# Minibinder design against a HEAT repeat protein

The target was a HEAT repeat protein from Streptosporangiales.

Target sequence: MLEQTTNAAIVEAATFAVSSAFLRTEGSPHPRLLALAAAYVDDADQPLQLRVRMLSAIGHSQSPEATAHLLRALHRPEVQFQTQAAFDLAHGDHLEAHRELLERVAASWPDDASYLAEEVRRVLAGEDD

Starting binder: MNLFSRFLSKNERYFYEFLQAMKEILKEYEEELEEGGSVDPEAKIAVKSLRKSIEEAEEKFLQ

Predicted starting complex, target first:
């Protein structure tokens, strides 16, 4: 219980570091941090919400590595991964390259799946905001 | 380092590894600022914020 709280704090701090590293460069500016972050996303023993937040941190870059992680997440069974990945792709430079895939994935979500799902649908429909 | 890591749970190992990686990132940023390459106030704020986050995380880990 105490260990879980400590892990959440460090994971949240690490999402800042991953986001900052990717925003400052166009590639994978810190391969050790990227590898660790990706391993955390893939670890089913970790809390789903934190794994999803780490995925979003990786996705703050427009790098091919970040895009590949987001695209793989669209194929995961968890709607939380799908909606987060779709949100990050929809607000990235490559929205039009992935529009048809995003539309198909979004069509599979329940009408009230989440706030992120509603934002993705708005962007795909051409509604700014 | 190896002996210490043998006694950590998986979650404690994530904590340690993320913390070490963040320290490496901080060191790189501080070296860039010291070499006089940047007067960007946003970079200075980001470095200060990252340093504070690392210190707070270490304090929680040692408790």
């Amino acid at each position: 219980m105490l260990e879980q709280t400590t892990n959440a704090a460090i994971v949240e701090a690490a999402t800042f570091a991953v986001s900052s590293a990717f925003l400052r460069t166009e590639g994978s500016p810190h391969p050790r941090l990227l590898a660790l972050a990706a391993a955390y996303v893939d670890d089913a023993d970790q809390p789903l919400q934190l794994r999803v937040r780490m995925l979003s941190a990786i996705g703050h870059s427009q790098s091919p590595e970040a895009t590949a992680h987001l695209l793989r997440a669209l194929h995961r069974p968890e709607v939380q991964f799908q909606t987060q990945a779709a949100f990050d792709l929809a607000h990235g430079d490559h929205l039009e390259a992935h529009r048809e895939l995003l539309e198909r994935v979004a069509a599979s979500w329940p009408d009230d799946a989440s706030y992120l799902a509603e934002e993705v649908r708005r962007v795909l429909a051409g509604e700014d905001d | 380092m190896n002996l210490f890591s043998r006694f950590l749970s998986k979650n404690e190992r994530y904590f340690y590894e993320f913390l070490q990686a963040m320290k490496e990132i901080l060191k790189e940023y501080e070296e860039e600022l010291e070499e006089g390459g940047s007067v960007d106030p946003e970079a200075k704020i980001a470095v200060k914020s990252l340093r504070k986050s690392i210190e707070e995380a270490e304090e929680k880990f040692l408790q």

Every structure and outcome here came from computational prediction, and no binding was measured.

## M22L

With M22L, the binder was predicted to bind about as well as the starting design, which remained the current lead. In the binder's second helix, M22 had rested on target A13, A14 and A17, whereas leucine reached A17, V18 and L33. Nearby contacts shifted too, and binder Y29 lost its hydrogen bond to target R24. One hydrophobic fit had apparently been traded for a comparable one.

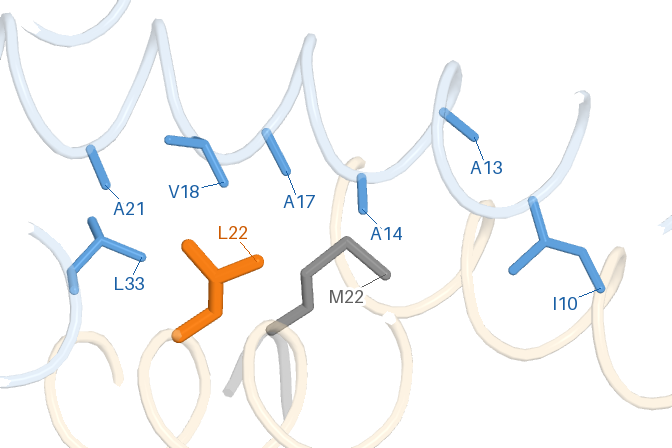
M22L is shown near target A13, A14, A17, V18 and L33, with the old side chain gray, the new one orange and target residues blue. Throughout, dashed lines are the polar contacts of just the one model drawn; the text counts only contacts that most of the models share.

## N11T+M22F

N11T+M22F was probably indistinguishable from the current lead in predicted binding. Threonine kept the hydrogen bond from binder position 11 to target Q46 but gave up contact with N7. F22 lay against target A14, A17 and L33, while binder F18 lost touch with target Y40, and binder Y29 with target R24. The larger ring seemed to fit at some cost to other contacts, and the pair was set aside.

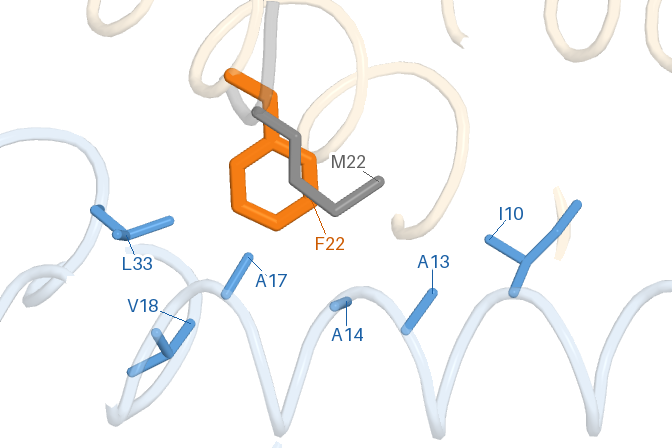
M22F is shown with target A13, A14, A17 and L33.

## N11T

The candidate carrying only N11T matched the current lead in predicted affinity and was not kept. Asparagine, in the second helix, had touched target N7 and hydrogen-bonded to target Q46. Threonine is also polar, but this candidate could not be placed reliably on the target, so its contacts offered no explanation.

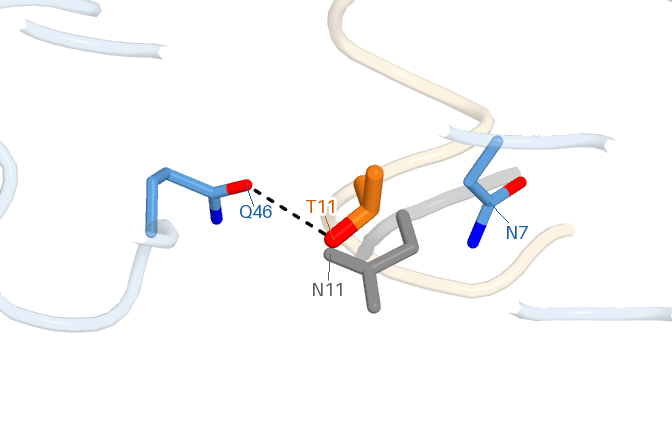
N11T is shown with target N7 and Q46.

## F15M+F18R

Against F15M+F18R, the current lead was expected to remain the better binder. Binder F15 had covered target I10, and binder F18 had sat among target A14, L33, L36, A37, Y40 and M54. The candidate's placement was uncertain. Burying a charged arginine in that hydrophobic pocket would plausibly be costly, although the two replacements could not be judged separately.

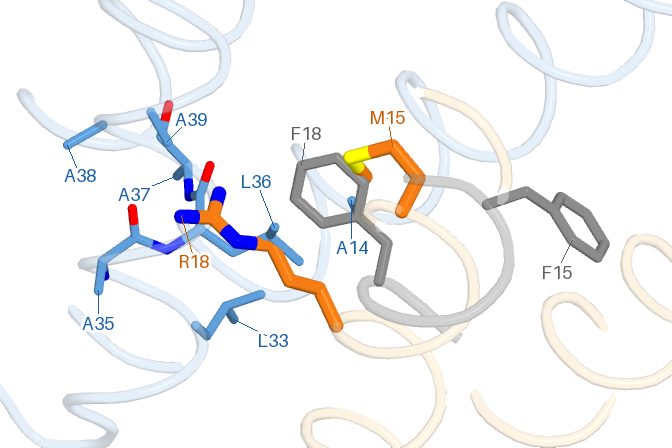
F15M+F18R is laid onto the earlier design's pose, near target A14, L33, L36 and A37.

## Y29F

Taken alone, Y29F appeared neutral for predicted binding and was not adopted. Tyrosine, late in the second helix, had both leaned on target R24 and hydrogen-bonded to it. Phenylalanine lacks the hydroxyl but lay against target S20, A21 and R24, suggesting that the hydrogen bond was dispensable here.

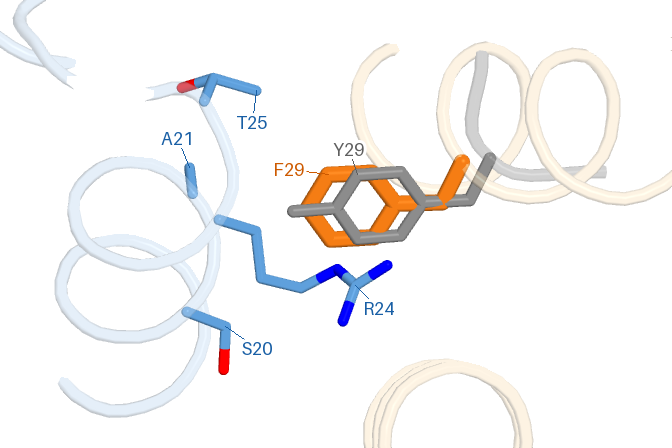
Y29F is shown with target S20, A21 and R24.

## K10M+Y14F

With K10M+Y14F, the binder was predicted to bind less well than the current lead. Binder K10 had formed a salt bridge with target D45, while binder Y14 had touched target Y40 and Q46 and hydrogen-bonded to D43. No dependable binding arrangement emerged. The pair removed both a positive charge and a hydroxyl facing this acidic loop, and either loss might have been responsible.

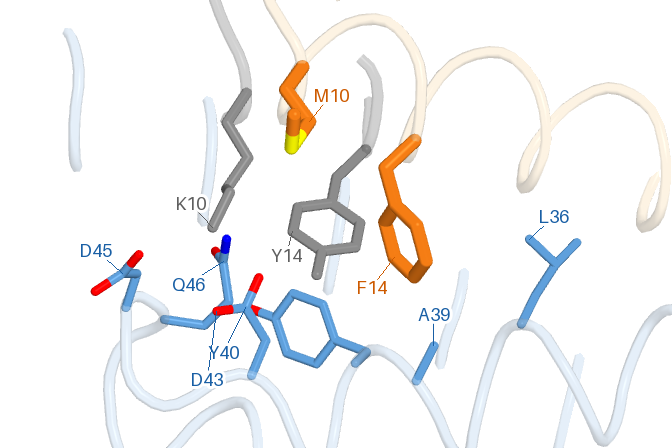
K10M+Y14F is shown with target Y40, D43, D45 and Q46.

## F15V

F15V probably bound much like the current lead, according to the prediction, and was left out. Valine touched target I10 just as phenylalanine had. A small branched side chain apparently covered this hydrophobic spot adequately, with no need for an aromatic ring.

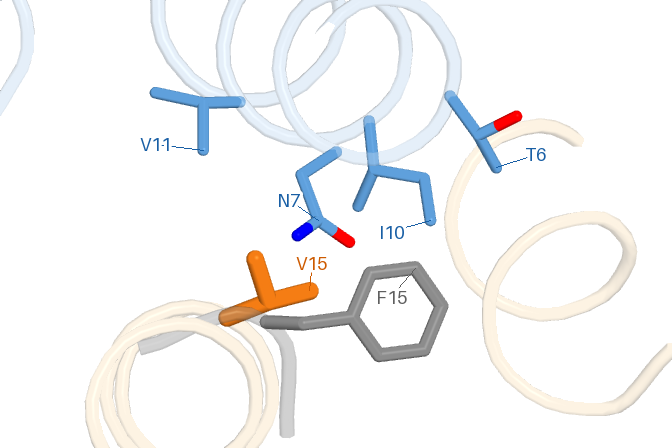
F15V is shown beside target I10.

## F18Y

The F18Y candidate had lower predicted affinity than the current lead. Phenylalanine had filled the pocket around target A14, L36, Y40 and M54, and with tyrosine the binder's position became uncertain. The added hydroxyl may have lacked room or a hydrogen-bonding partner to repay its removal from water.

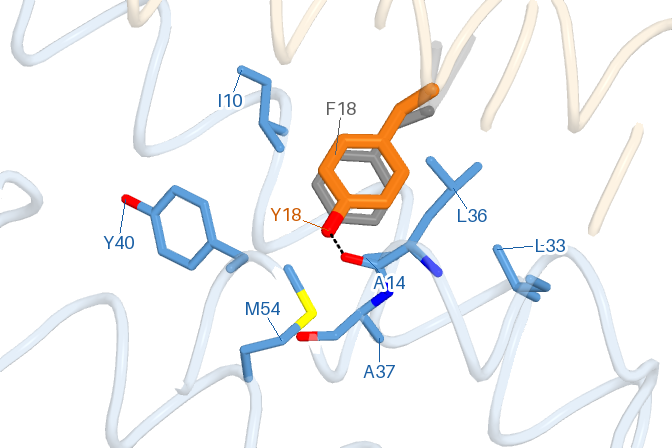
F18Y is shown among target A14, L33, L36, A37, Y40 and M54.

## F18Y+Y29S

The current lead was also expected to outperform F18Y+Y29S. This candidate put the same hydroxyl on the pocket residue and removed the binder ring that had rested on target R24. It could not be positioned with confidence. Since F18Y had lowered predicted binding by itself, the result said little about serine at position 29.

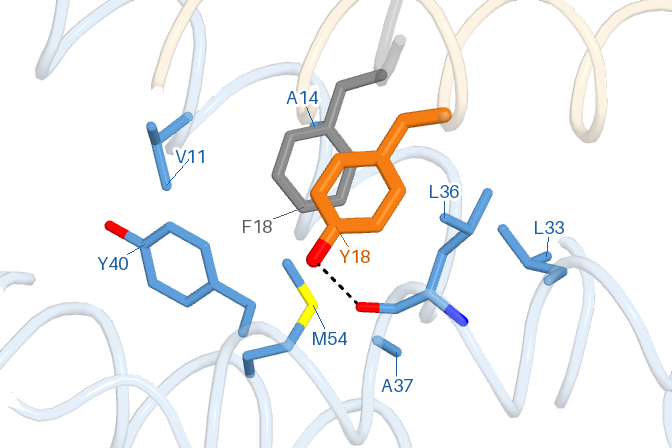
F18Y, from the paired candidate, is shown with target A14, L36, Y40 and M54.

## E12K

By itself, E12K appeared to leave predicted binding about level and was not retained. Neither glutamate nor lysine at this second-helix position made lasting contact with the target, which probably explained why reversing the charge mattered so little. The hydrogen bond from binder Y29 to target R24 disappeared again without evident cost.

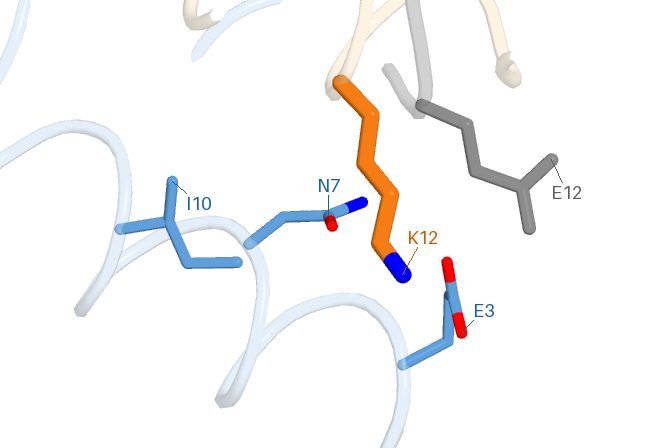
E12K is shown with target E3, N7 and I10.

## Y29K

With Y29K, the binder was predicted to bind about equally well, so the current lead stood. Lysine only grazed target R24 and T25, giving up tyrosine's packing and hydrogen bond and bringing a positive charge near the arginine. Together with Y29F, this suggested that position 29 contributed little in the starting design.

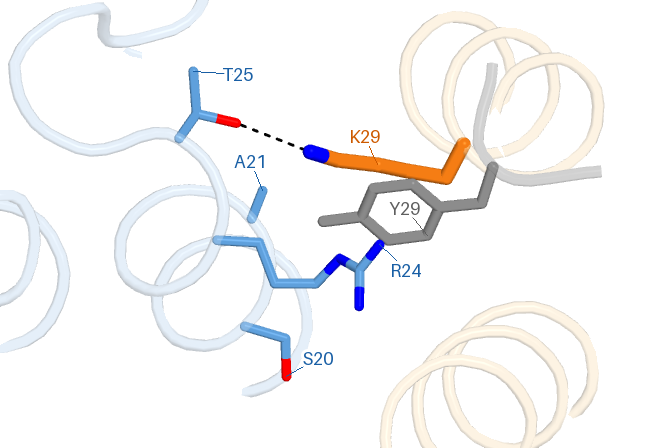
Y29K is shown near target R24 and T25.

## F18Q

F18Q was probably a looser binder than the current lead in the prediction. It exchanged the ring that had nestled against target L33, L36 and Y40 for a flexible polar amide, and no reliable pose was found. Every candidate that made binder position 18 more polar had fared worse, consistent with a pocket that favored a nonpolar occupant.

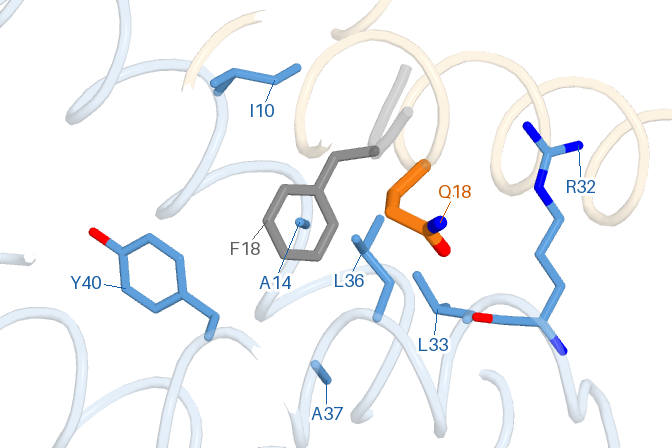
F18Q is laid onto the earlier design's pose, near target A14, L33, L36 and Y40.

## L19I

The L19I candidate had predicted affinity similar to the current lead and was not taken forward. Neither isomer consistently touched the target from this second-helix position. Binder F18 gained contact with target V18, and binder Y29 lost its bond to target R24, but these indirect shifts seemed to matter little.

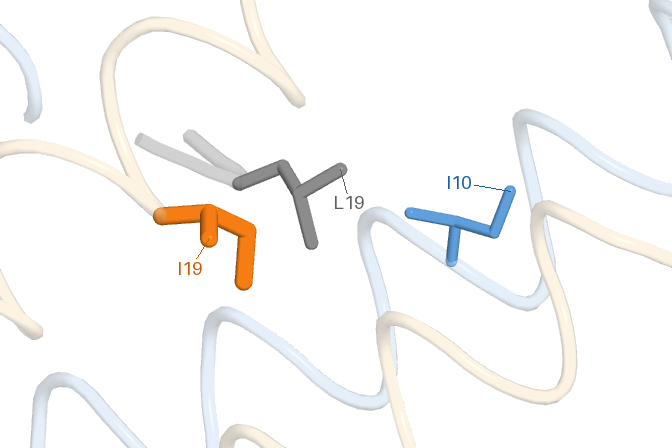
L19I is shown with target I10.

## F15L+A43L

F15L+A43L was expected to outperform the current lead and took its place. Binder L15 kept contact with target I10 and added N7. In the third helix, binder A43 had only brushed target R24, whereas leucine packed against it, as suits an arginine's long hydrocarbon stem.

Elsewhere, binder Y14 and Y29 gained hydrogen bonds to the backbone of target A39 and A21, respectively, and binder A57 reached target I10. The contact of binder I25 with target H30 was lost, as was the bond from binder Y29 to target R24. The whole binder may have settled more snugly, but neither replacement could be credited alone.

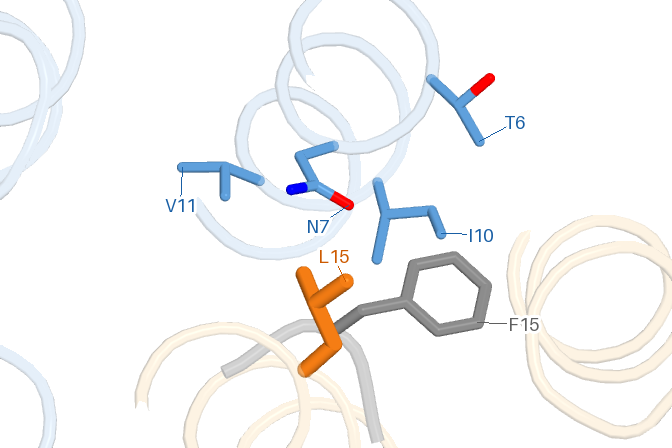
F15L is shown with target T6, N7, I10 and V11.

## A46Q

Added on its own to that design, A46Q appeared to favor predicted binding and joined the current lead. Alanine at binder position 46, in the third helix, had made no steady contact. Glutamine reached target S20 and formed a hydrogen bond, so the gain plausibly came from a longer side chain finding a polar partner.

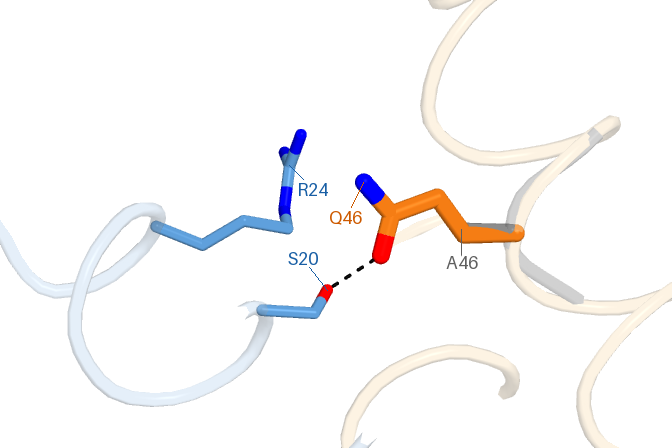
A46Q is shown with target S20 and R24.

## K60H

With K60H, the binder was predicted to bind better still, and this candidate became the current lead. Near the end of the third helix, lysine had touched target T6. Histidine kept that contact and added target I10. Its flat, usually uncharged ring may have suited this partly hydrophobic surface better than a flexible, charged chain.

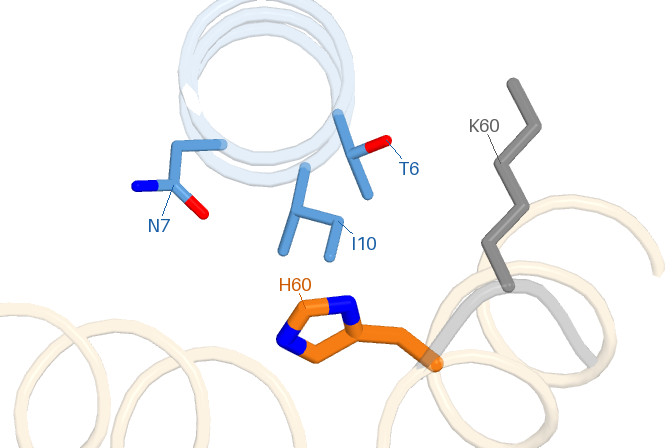
K60H is shown with target T6, N7 and I10.

## N11T in the updated binder

On this background, N11T was probably tighter than the current lead in the prediction, and it was carried forward. Binder N11 by now made only glancing contact with target N7 and Q46, and threonine restored a hydrogen bond to target Q46. The same replacement had been neutral when asparagine already supplied that bond, so its value seemed to depend on the surrounding design.

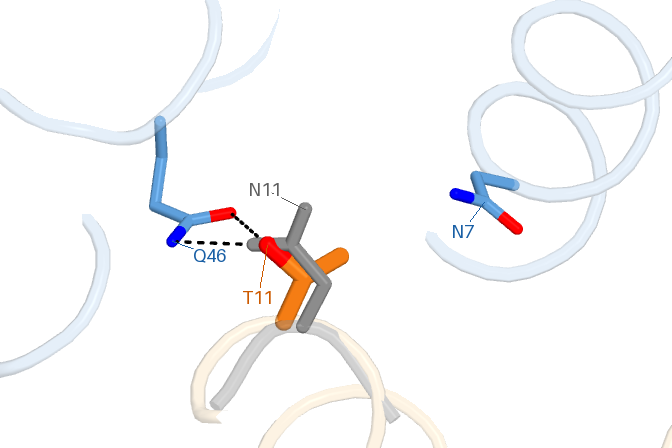
N11T in the updated binder is shown with target N7 and Q46.

## M22F

The M22F candidate fell far below the current lead in predicted affinity. Methionine had lain against target A13 and A14, and with phenylalanine no trustworthy pose remained. Yet the starting design had tolerated F22 alongside T11. Perhaps the intervening replacements left less room for a rigid ring, although no contacts were available to confirm this.

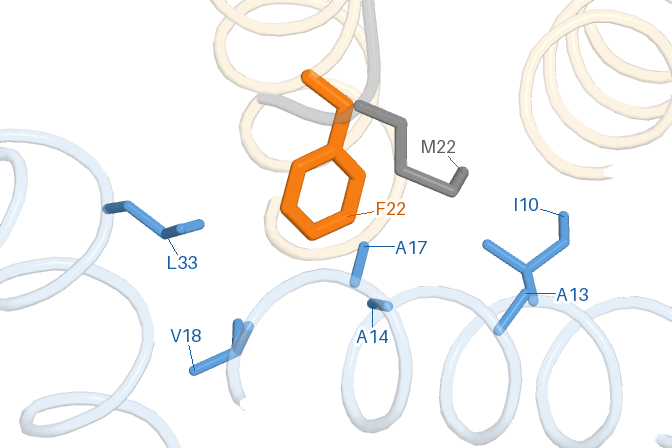
M22F is shown with target A13, A14, A17 and L33.

## F61I

F61I was expected to do about as well as the current lead and was not kept. At the end of the third helix, phenylalanine had no steady target contact, while isoleucine reached target I10. Binder Y14 also gained contact with target L36, and binder E24 a salt bridge to target R32. These additions brought no clear predicted benefit, perhaps in part because I10 was already well covered.

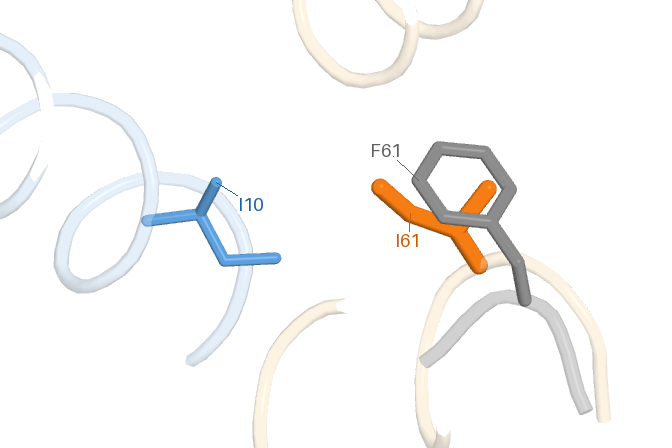
F61I is shown beside target I10.

## The resulting design

The best design carried N11T+F15L+A43L+A46Q+K60H. It was predicted to bind far better than the starting binder, with a confidently modelled interface.

Final binder: MNLFSRFLSKTERYLYEFLQAMKEILKEYEEELEEGGSVDPELKIQVKSLRKSIEEAEEHFLQ

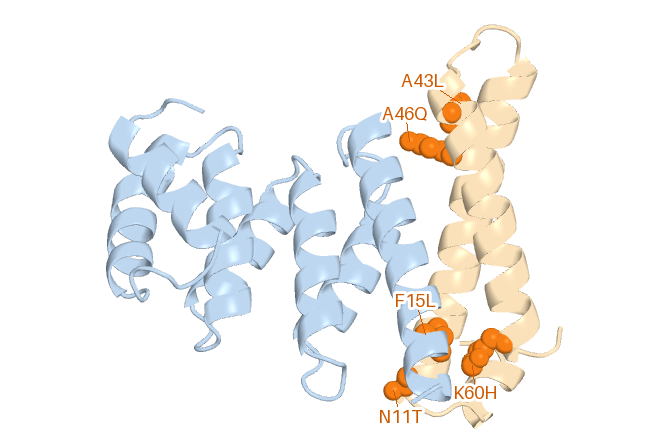
The whole final complex is shown with the target pale blue, the binder pale orange and side chains that differ from the start as orange spheres.

## What the predictions favored for this target

The predictions favored a hydrophobic center on the binder's second helix. Binder F18 filled the pocket formed by target A14, L36, Y40 and M54, and every more polar substitute accompanied weaker predicted binding. Beside it, binder M22 and I25 covered the target's alanine-rich helix. Flexible methionine was the safer choice at 22, where phenylalanine was very costly in the improved binder.

At the target's acidic loop, the predictions favored keeping a positive charge and hydrogen-bonding groups: binder K10 paired with target D43 and D45, binder Y14 bonded to target D43 and the A39 backbone, and binder T11 bonded to target Q46. Removing the lysine charge and tyrosine hydroxyl together was unfavorable.

Around target I10, the favored design used an aliphatic residue at binder position 15 and histidine at 60. At the other end, binder Q46 supplied an amide for target S20, while binder L43 and Y29 packed against target R24, which also formed salt bridges with binder E32 and D40. The replacements tried at binder positions 12, 19, 29 and 61 offered little. Overall, the predictions favored extending contacts at the edges while avoiding polarity at position 18 and a bulky ring at 22.